Nanobody substitutions against the endonuclease VapC

The target was the tRNA(fMet)-specific endonuclease VapC from Pasteurellaceae.

Target sequence: MYMLDTNTVSYFFRGNANVVAKLKSINPERLCISSVTAAELVYGVAKRNNGQLSQFLDYFLSSVKVLDWNYRCAELYGKLRAEMEKMAK

Starting nanobody, numbered sequentially along the chain: QVQLQESGGGLVQAGGSLRLSCAASGSDLSYGPRGWYRQAPGKQREFVAISSRLTIKYAGSVKGRFTISRDNAKNTVYLQMNSLEPEDTAVYYCNVENIFGDYWGQGTQVTVSA

Modelled complex:
């Protein structure tokens, strides 16, 4: 199961060749996003007020599973994100 | 792959009602059917109604008369068609559209007589 984050989806929307090729190579049943990631994507697209981007987001959300966020997922995500931010400085 | 089954079409008099169903199954299915289109004889296929994760939309000619709904547990969408007019006579198709493909059913005939 591949859980995509907001940054990966953003690269896909921009047409990054490596990300597009990778996502299309994965069995659709193995692609998912959390409901939190879905909310972040909806927020980001709504801010841009762009009809084509909104339609593309709708198409994308029809292509992946959207999983309910639970406490264990939130805990692991939060710790990982904090670690990655410290490493990136 | 994705398989689609439309049902509920038939012959109905003007002013009458019909309810169409479209059930989807298959291994590439992350979200159920997107919506409904129709094609009258000699015309291009046209949009009727969409129910997606983000939006519900209707063609102007059916707004207020047709209602799309869905049962996501059954991967099924419905089209309730009220106040039918002869101009609504067409083959009605449902589809699934995602980054992996665009899949269409065989269609169901709706015929509205005067």

The structures and binding outcomes described here were all estimated by computation, and none was measured.

Round 1 made the substitution Thr55→His in the nanobody's CDR2. The starting design could not be placed reliably on the target, so Thr55 had no known partners. Given this substitution, the variant was expected to fall short of the starting design in binding. Its own placement was also uncertain, leaving no contacts to explain the result.

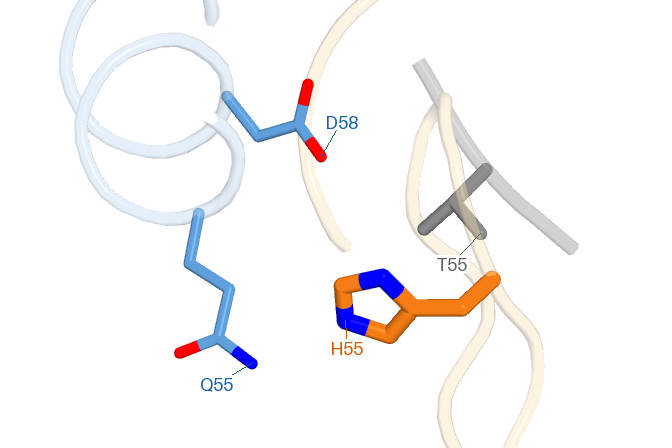
Thr55→His near target Gln55 and Asp58, with the old side chain in gray, the new one in orange and target residues in blue. Throughout, dashed lines are the polar contacts of just the one model drawn; the discussion ignores those that don't recur across predictions.

Round 2 returned to the starting design with Ser52→Ile + Ile99→Leu, in CDR2 and CDR3, where neither old residue had defined contacts. The pair was predicted to be unfavorable for binding. One substitution added hydrophobic bulk and the other moved a side-chain branch, but without a dependable complex their effects could not be traced.

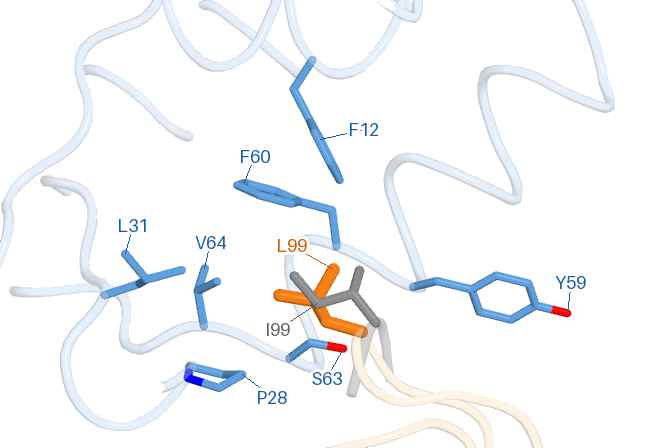
Ile99→Leu, shown with target residues including Phe12, Tyr59, Phe60 and Ser63.

Round 3 tried Arg53→Ile in CDR2, whose arginine likewise had no assignable partners. Relative to the running best, predicted binding deteriorated. Exchanging a long, charged side chain for a branched hydrophobic one left the binding mode unresolved, and the reason for the decline unknown.

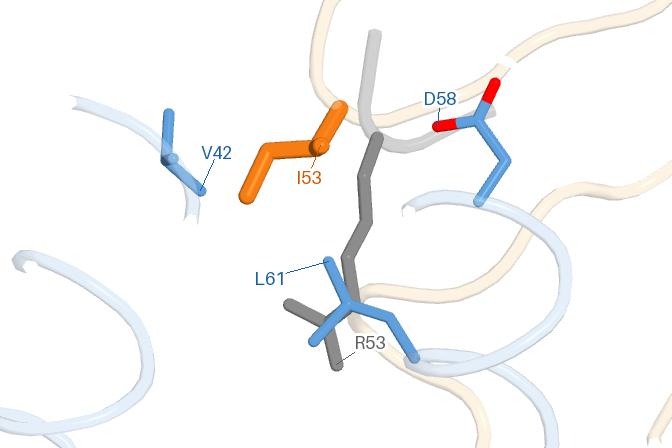
Arg53→Ile near target Val42, Asp58 and Leu61, with the old binder superimposed on the new pose.

Round 4 combined Ser30→Asn + Leu54→Tyr + Glu97→Phe, altering a residue of unknown contacts in each CDR. The variant was expected to bind less well than the running best. The added aromatic rings brought no convincing interface, and the loss could not be assigned to any one substitution.

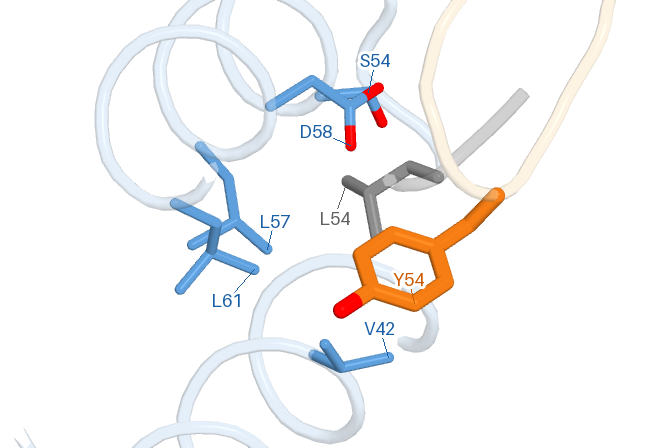
Leu54→Tyr with target Val42, Ser54, Leu57, Asp58 and Leu61.

Round 5 tested Phe100→Pro in CDR3, where the phenylalanine's partners were undetermined. The substitution was computed to be unfavorable for binding. Proline removed an aromatic ring and a backbone hydrogen-bond donor while restricting the loop. Any of these might have mattered, but the structure was too uncertain to tell.

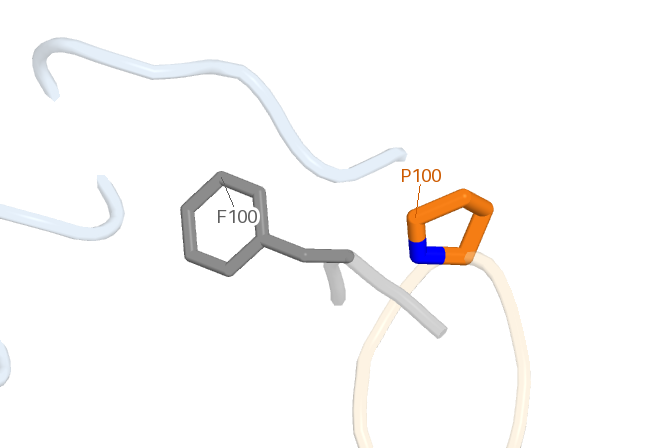
Phe100→Pro, with the old binder superimposed on the new pose and no target residue near enough to draw.

Round 6 paired Tyr31→Glu + Leu54→Gly, in CDR1 and CDR2, again at residues with no established contacts. Predicted binding worsened, and the starting design remained the running best. Both substitutions removed hydrophobic surface, a possible cause, although there was no reliable pose against which to check it.

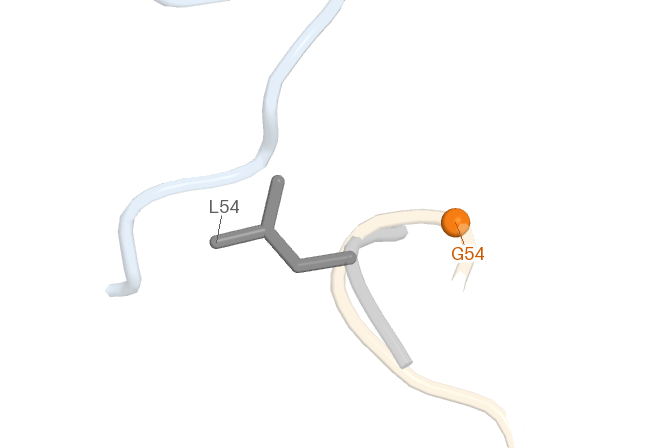
Leu54→Gly, with the old binder overlaid on the new pose and no target residue within drawing range.

Round 7 introduced Pro33→Arg + Ser52→Gly + Phe100→Trp, one in each CDR, at residues whose partners were undefined. Given these substitutions, the variant was expected to surpass the running best in binding, and all three were carried forward.

The nanobody now had a credible position on the target. Its Arg33 formed a salt bridge with target Asp58, hydrogen-bonded to Gln55 and lay against Asp58 and Tyr59. Its Gly52 only grazed target Asp58 and Ser62. Its Trp100 nestled against target Lys24, Pro28, Leu31 and Ser63 and hydrogen-bonded to the backbone of Lys24 and Ile26. Charge pairing and a large ring able to donate a hydrogen bond plausibly helped, though no substitution was tested alone.

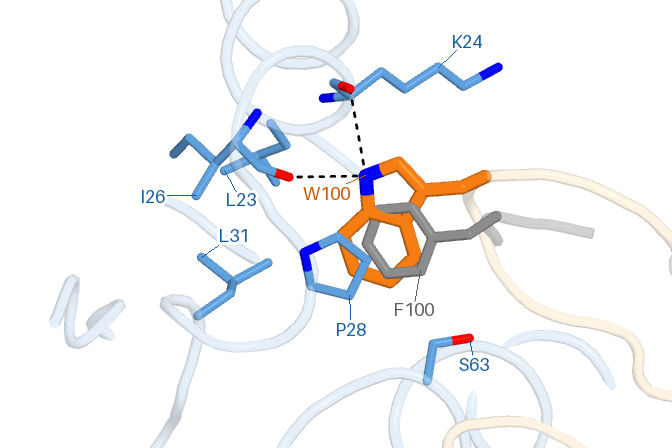
Phe100→Trp among target Leu23, Lys24, Ile26, Pro28, Leu31 and Ser63.

Round 8 applied Gly32→His + Leu54→Ile to this new running best. Gly32 had shared a backbone-to-backbone hydrogen bond with target Ser62. Leu54 had rested against target Leu57, Asp58 and Leu61, with its backbone bonded to Asp58. The pair was predicted to be strongly unfavorable for binding, and the defined pose was lost. Histidine may have crowded the close backbone approach, or isoleucine may have fitted the hydrophobic patch poorly.

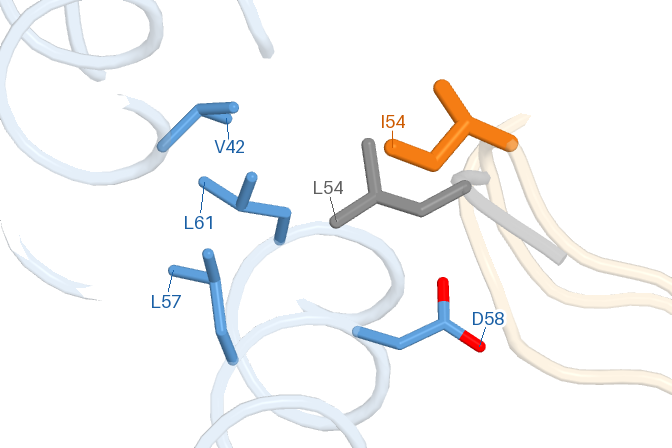
Leu54→Ile near target Val42, Leu57, Asp58 and Leu61, with the variant overlaid on the earlier design's pose.

Round 9 made Ser27→Leu in CDR1, where the serine had only brushed target Glu29. Relative to the running best, predicted binding deteriorated sharply, and the nanobody could no longer be placed with confidence. So faint a contact did not explain so large a loss. The serine perhaps mattered to the shape of the loop.

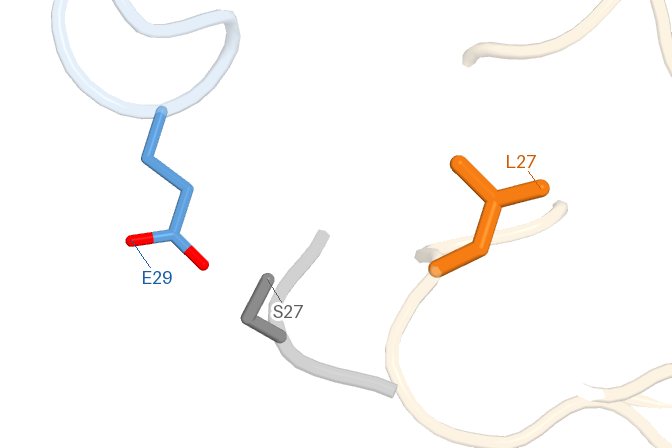
Ser27→Leu near target Glu29, with the variant overlaid on the earlier design's pose.

Round 10 tested Arg53→Asn. The arginine had used its backbone to hydrogen-bond with target Asp58 and Ser62. It had also bonded to the target backbone at Leu61 and Val64 and lain along Leu61, Ser62 and Val66. With asparagine there, the variant was expected to fall far short of the running best in binding. No reliable pose remained. Asparagine itself may have suited this loop badly, so the result did not establish that arginine was required.

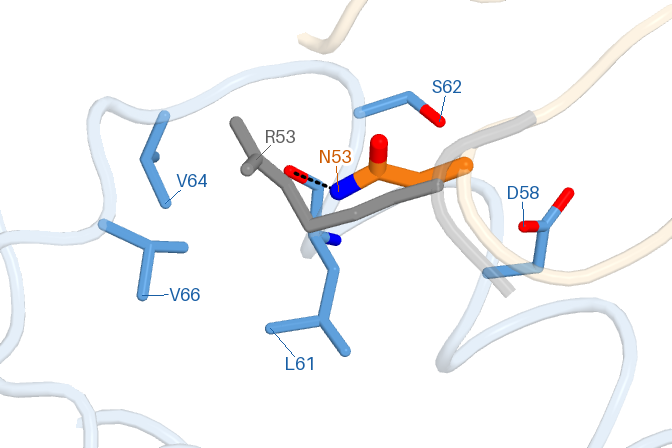
Arg53→Asn with target Asp58, Leu61, Ser62, Val64 and Val66.

Round 11 tried Ser30→Arg in CDR1, where the serine had made no lasting contact with the target. The substitution was predicted to be favorable for binding and joined the running best. Arg30 reached target Glu29, packing against it and forming a salt bridge. The likely benefit was a long, positive side chain meeting an acidic group beyond serine's reach.

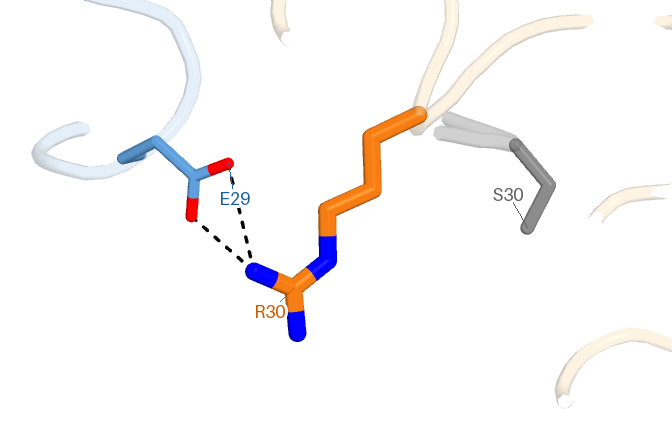
Ser30→Arg beside target Glu29.

Round 12 combined Ser27→Leu + Arg33→His + Leu54→Phe. Ser27 had skimmed target Pro28 and Glu29, Arg33 had engaged target Gln55, Asp58 and Tyr59, and Leu54 had sat against target Val42, Leu57, Asp58 and Leu61. Predicted binding fell steeply against the running best, and the pose became uncertain. Ser27→Leu had already been damaging alone, so the cost of the other substitutions could not be judged.

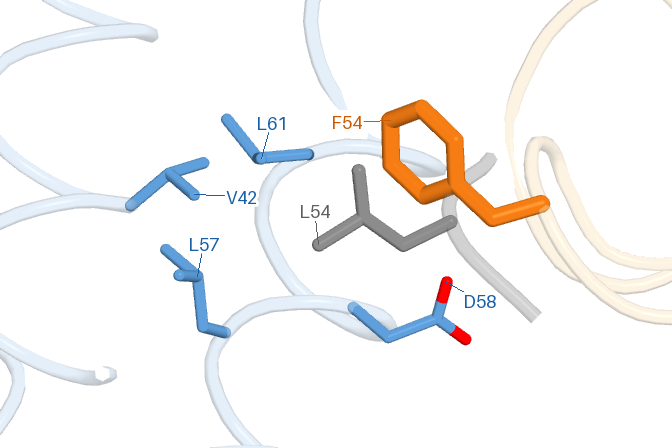
Leu54→Phe with target Val42, Leu57, Asp58 and Leu61.

Round 13 introduced Ser27→Asp + Leu54→Arg, changing the serine at the edge of target Pro28 and Glu29 and the leucine on the patch around target Leu57. Given this pair, the variant was expected to bind far more weakly than the running best. It had no dependable pose. Placing a charge against target Val42, Leu57 and Leu61 may have been costly, as may bringing an aspartate near target Glu29.

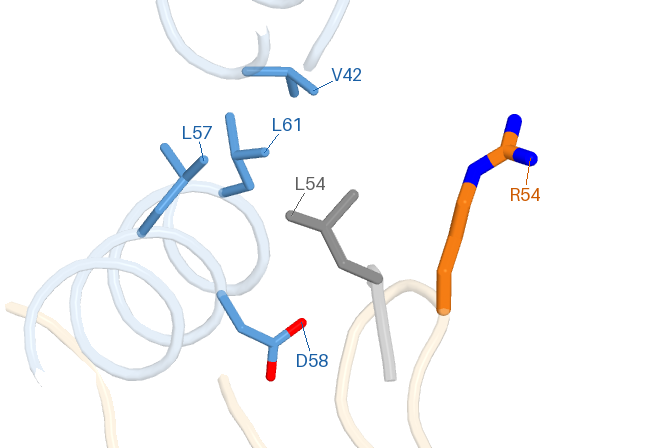
Leu54→Arg with target Val42, Leu57, Asp58 and Leu61.

Round 14 made Tyr31→Glu + Gly52→Tyr. Tyr31 had lain across target Ser63, Val64 and Lys65, while Gly52 had lightly touched target Asp58 and Ser62. The pair was computed to be highly unfavorable for binding, and the interface was no longer defined. Losing the ring at nanobody position 31 could have removed useful packing, and adding one at position 52 could have crowded the target helix.

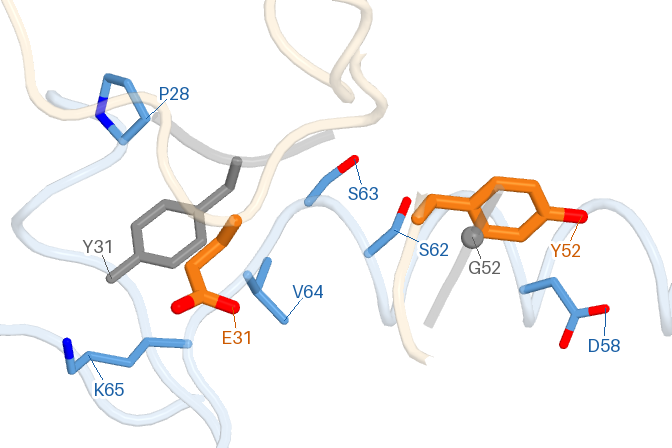
Tyr31→Glu + Gly52→Tyr with target Pro28, Asp58, Ser62, Ser63, Val64 and Lys65.

Round 15 paired Asp28→Leu + Thr55→His. Asp28 had just reached target Pro28, and Thr55 had hydrogen-bonded to target Asp58. Relative to the running best, predicted binding improved, and both substitutions were kept.

Leu28 now packed against target Pro28. His55 hydrogen-bonded to target Ser54 and leaned on Asp58, to which its backbone also bonded. The nanobody's unchanged Tyr31 gained packing with target Pro28 and Glu29 and a hydrogen bond to Glu29. Leucine probably suited the nonpolar proline ring better than aspartate had, but the credit could not be divided. Thr55→His had fared worse alone in round 1, though in a design with no settled pose.

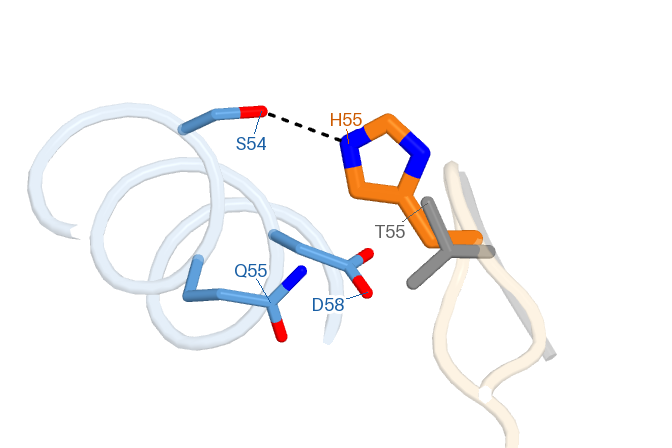
Thr55→His with target Ser54, Gln55 and Asp58.

Round 16 tested Glu97→Asp in CDR3, where the glutamate had rested against target Tyr59. The variant was expected to roughly equal the running best in binding and was not adopted. Asp97 kept the same contact, suggesting that the exact length of this acidic side chain mattered little.

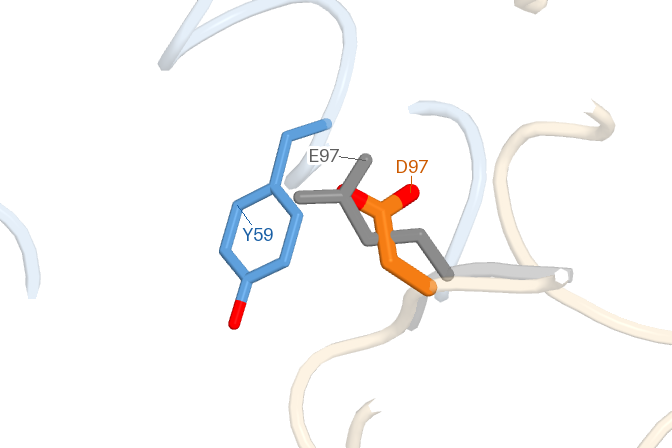
Glu97→Asp beside target Tyr59.

Round 17 tried Arg33→Tyr + Ile99→Phe. In the running best, Arg33 had hydrogen-bonded to target Gln55 and packed against Asp58 and Tyr59. Ile99 had contacted target Phe12, Tyr59 and Ser63, with its backbone bonded to Ser63. The pair was predicted to be strongly unfavorable for binding.

Here a defined pose survived. Tyr33 retained the packing and bonded to the target backbone at Gln55 and Tyr59. Phe99 additionally reached target Phe60, and its backbone bond moved to Tyr59. Nanobody Tyr31 exchanged packing with target Glu29 for Val64, nanobody Ser27 settled against Glu29, and nanobody Asn98 lost its packing with target Ser63. These shifts did not clearly explain the large decline. The rings may have displaced the loops, or the positive charge near target Asp58 may have been missed.

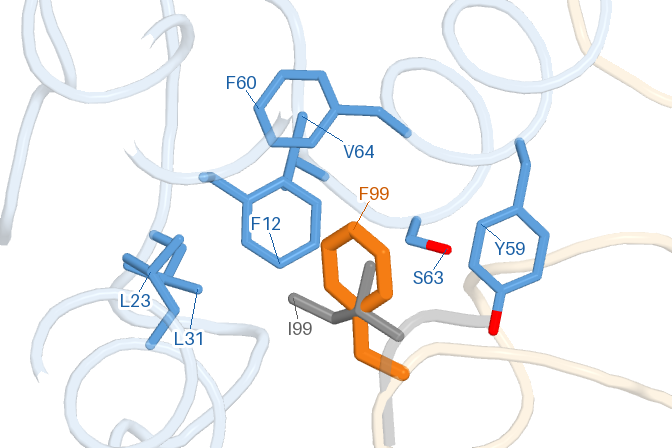
Ile99→Phe among target residues including Phe12, Tyr59, Phe60 and Ser63.

Round 18 combined Tyr31→Phe + Arg53→Ser + His55→Phe. Tyr31 had contacted target Pro28, Glu29, Ser63 and Lys65, Arg53 had stretched from target Asp58 to Val66, and His55 had bonded to target Ser54 and Asp58. Predicted binding stayed about the same, and the running best was retained.

Phe31 lost the hydrogen bond to target Glu29 but kept the packing and added Val64. Ser53 preserved the bonds from its backbone and gained a hydrogen bond to target Ser62, while losing touch with Leu61, Val64 and Val66. Phe55 lay against target Ser54 and Asp58 without hydrogen bonds. The lost interactions may have been minor, or offset by the new ones.

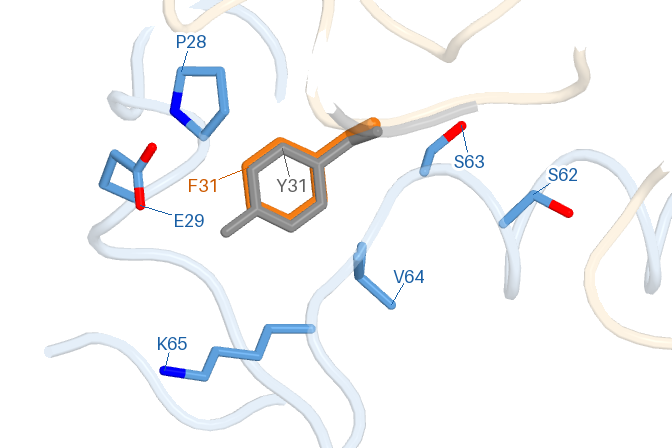
Tyr31→Phe with target Pro28, Glu29, Ser62, Ser63, Val64 and Lys65.

Round 19 made Arg53→Ser alone, replacing the arginine that had touched target Asp58, Leu61, Ser62, Val64 and Val66. Given this substitution, the variant was expected to approximately match the running best in binding, and it was not carried forward. Ser53 again bonded through its backbone to target Asp58 and Ser62, with a further hydrogen bond and packing at Ser62, while nanobody Tyr31 gained contact with target Val64. Arginine's length and charge thus appeared dispensable, and the loss in round 10 probably reflected something particular to asparagine.

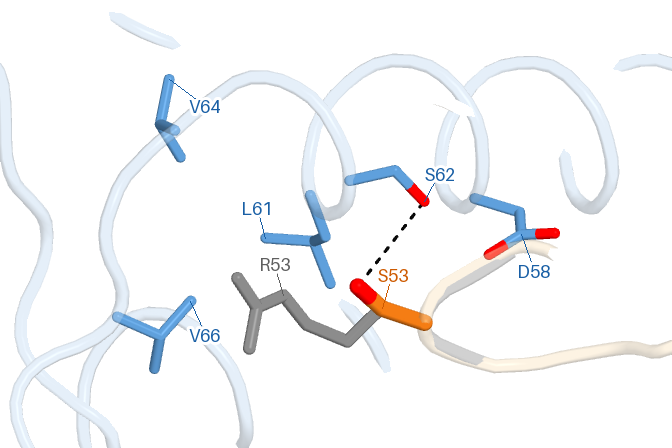
Arg53→Ser with target Asp58, Leu61, Ser62, Val64 and Val66.

The best design overall came from round 15 and carried Asp28→Leu + Ser30→Arg + Pro33→Arg + Ser52→Gly + Thr55→His + Phe100→Trp. It was predicted to bind far better than the starting nanobody, with moderate confidence in the modelled interface.

Final sequence: QVQLQESGGGLVQAGGSLRLSCAASGSLLRYGRRGWYRQAPGKQREFVAISGRLHIKYAGSVKGRFTISRDNAKNTVYLQMNSLEPEDTAVYYCNVENIWGDYWGQGTQVTVSA

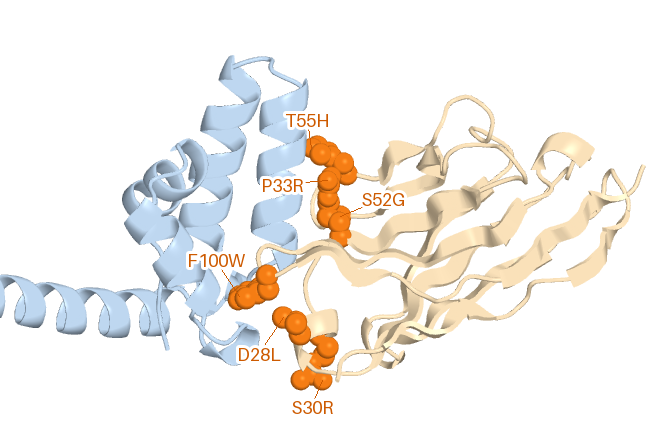
The whole final complex, with the target in pale blue, the nanobody in pale orange and side chains that differ from the start as orange spheres.

Taken together, the predictions favored a nanobody that engaged the target helix from Ser54 to Ser63 with all three CDRs and also covered the region around target Pro28. Backbone hydrogen bonds from nanobody positions 32, 53, 54, 55, 98 and 99 ran along that helix. The favored hydrophobic side chains were Leu54 against target Val42, Leu57 and Leu61, Ile99 against target Phe12 and Tyr59, and Leu28, Trp100 and an aromatic residue at position 31 around target Pro28. Positive side chains suited the acidic spots, with Arg30 at target Glu29 and Arg33 beside target Asp58. Of the retained substitutions, only Ser30→Arg showed its predicted benefit in isolation.

The predictions tolerated arginine or serine at nanobody position 53, either acidic residue at 97 and, within one combination, phenylalanine at 31 and 55. They disfavored leucine at 27 and asparagine at 53 and, in the starting design, isoleucine at 53 and proline at 100. Every combination that enlarged Gly32 or Gly52, put glutamate at 31, or replaced Arg33, Leu54 or Ile99 also lowered predicted binding, so those changes appeared best avoided, although their individual costs were never separated.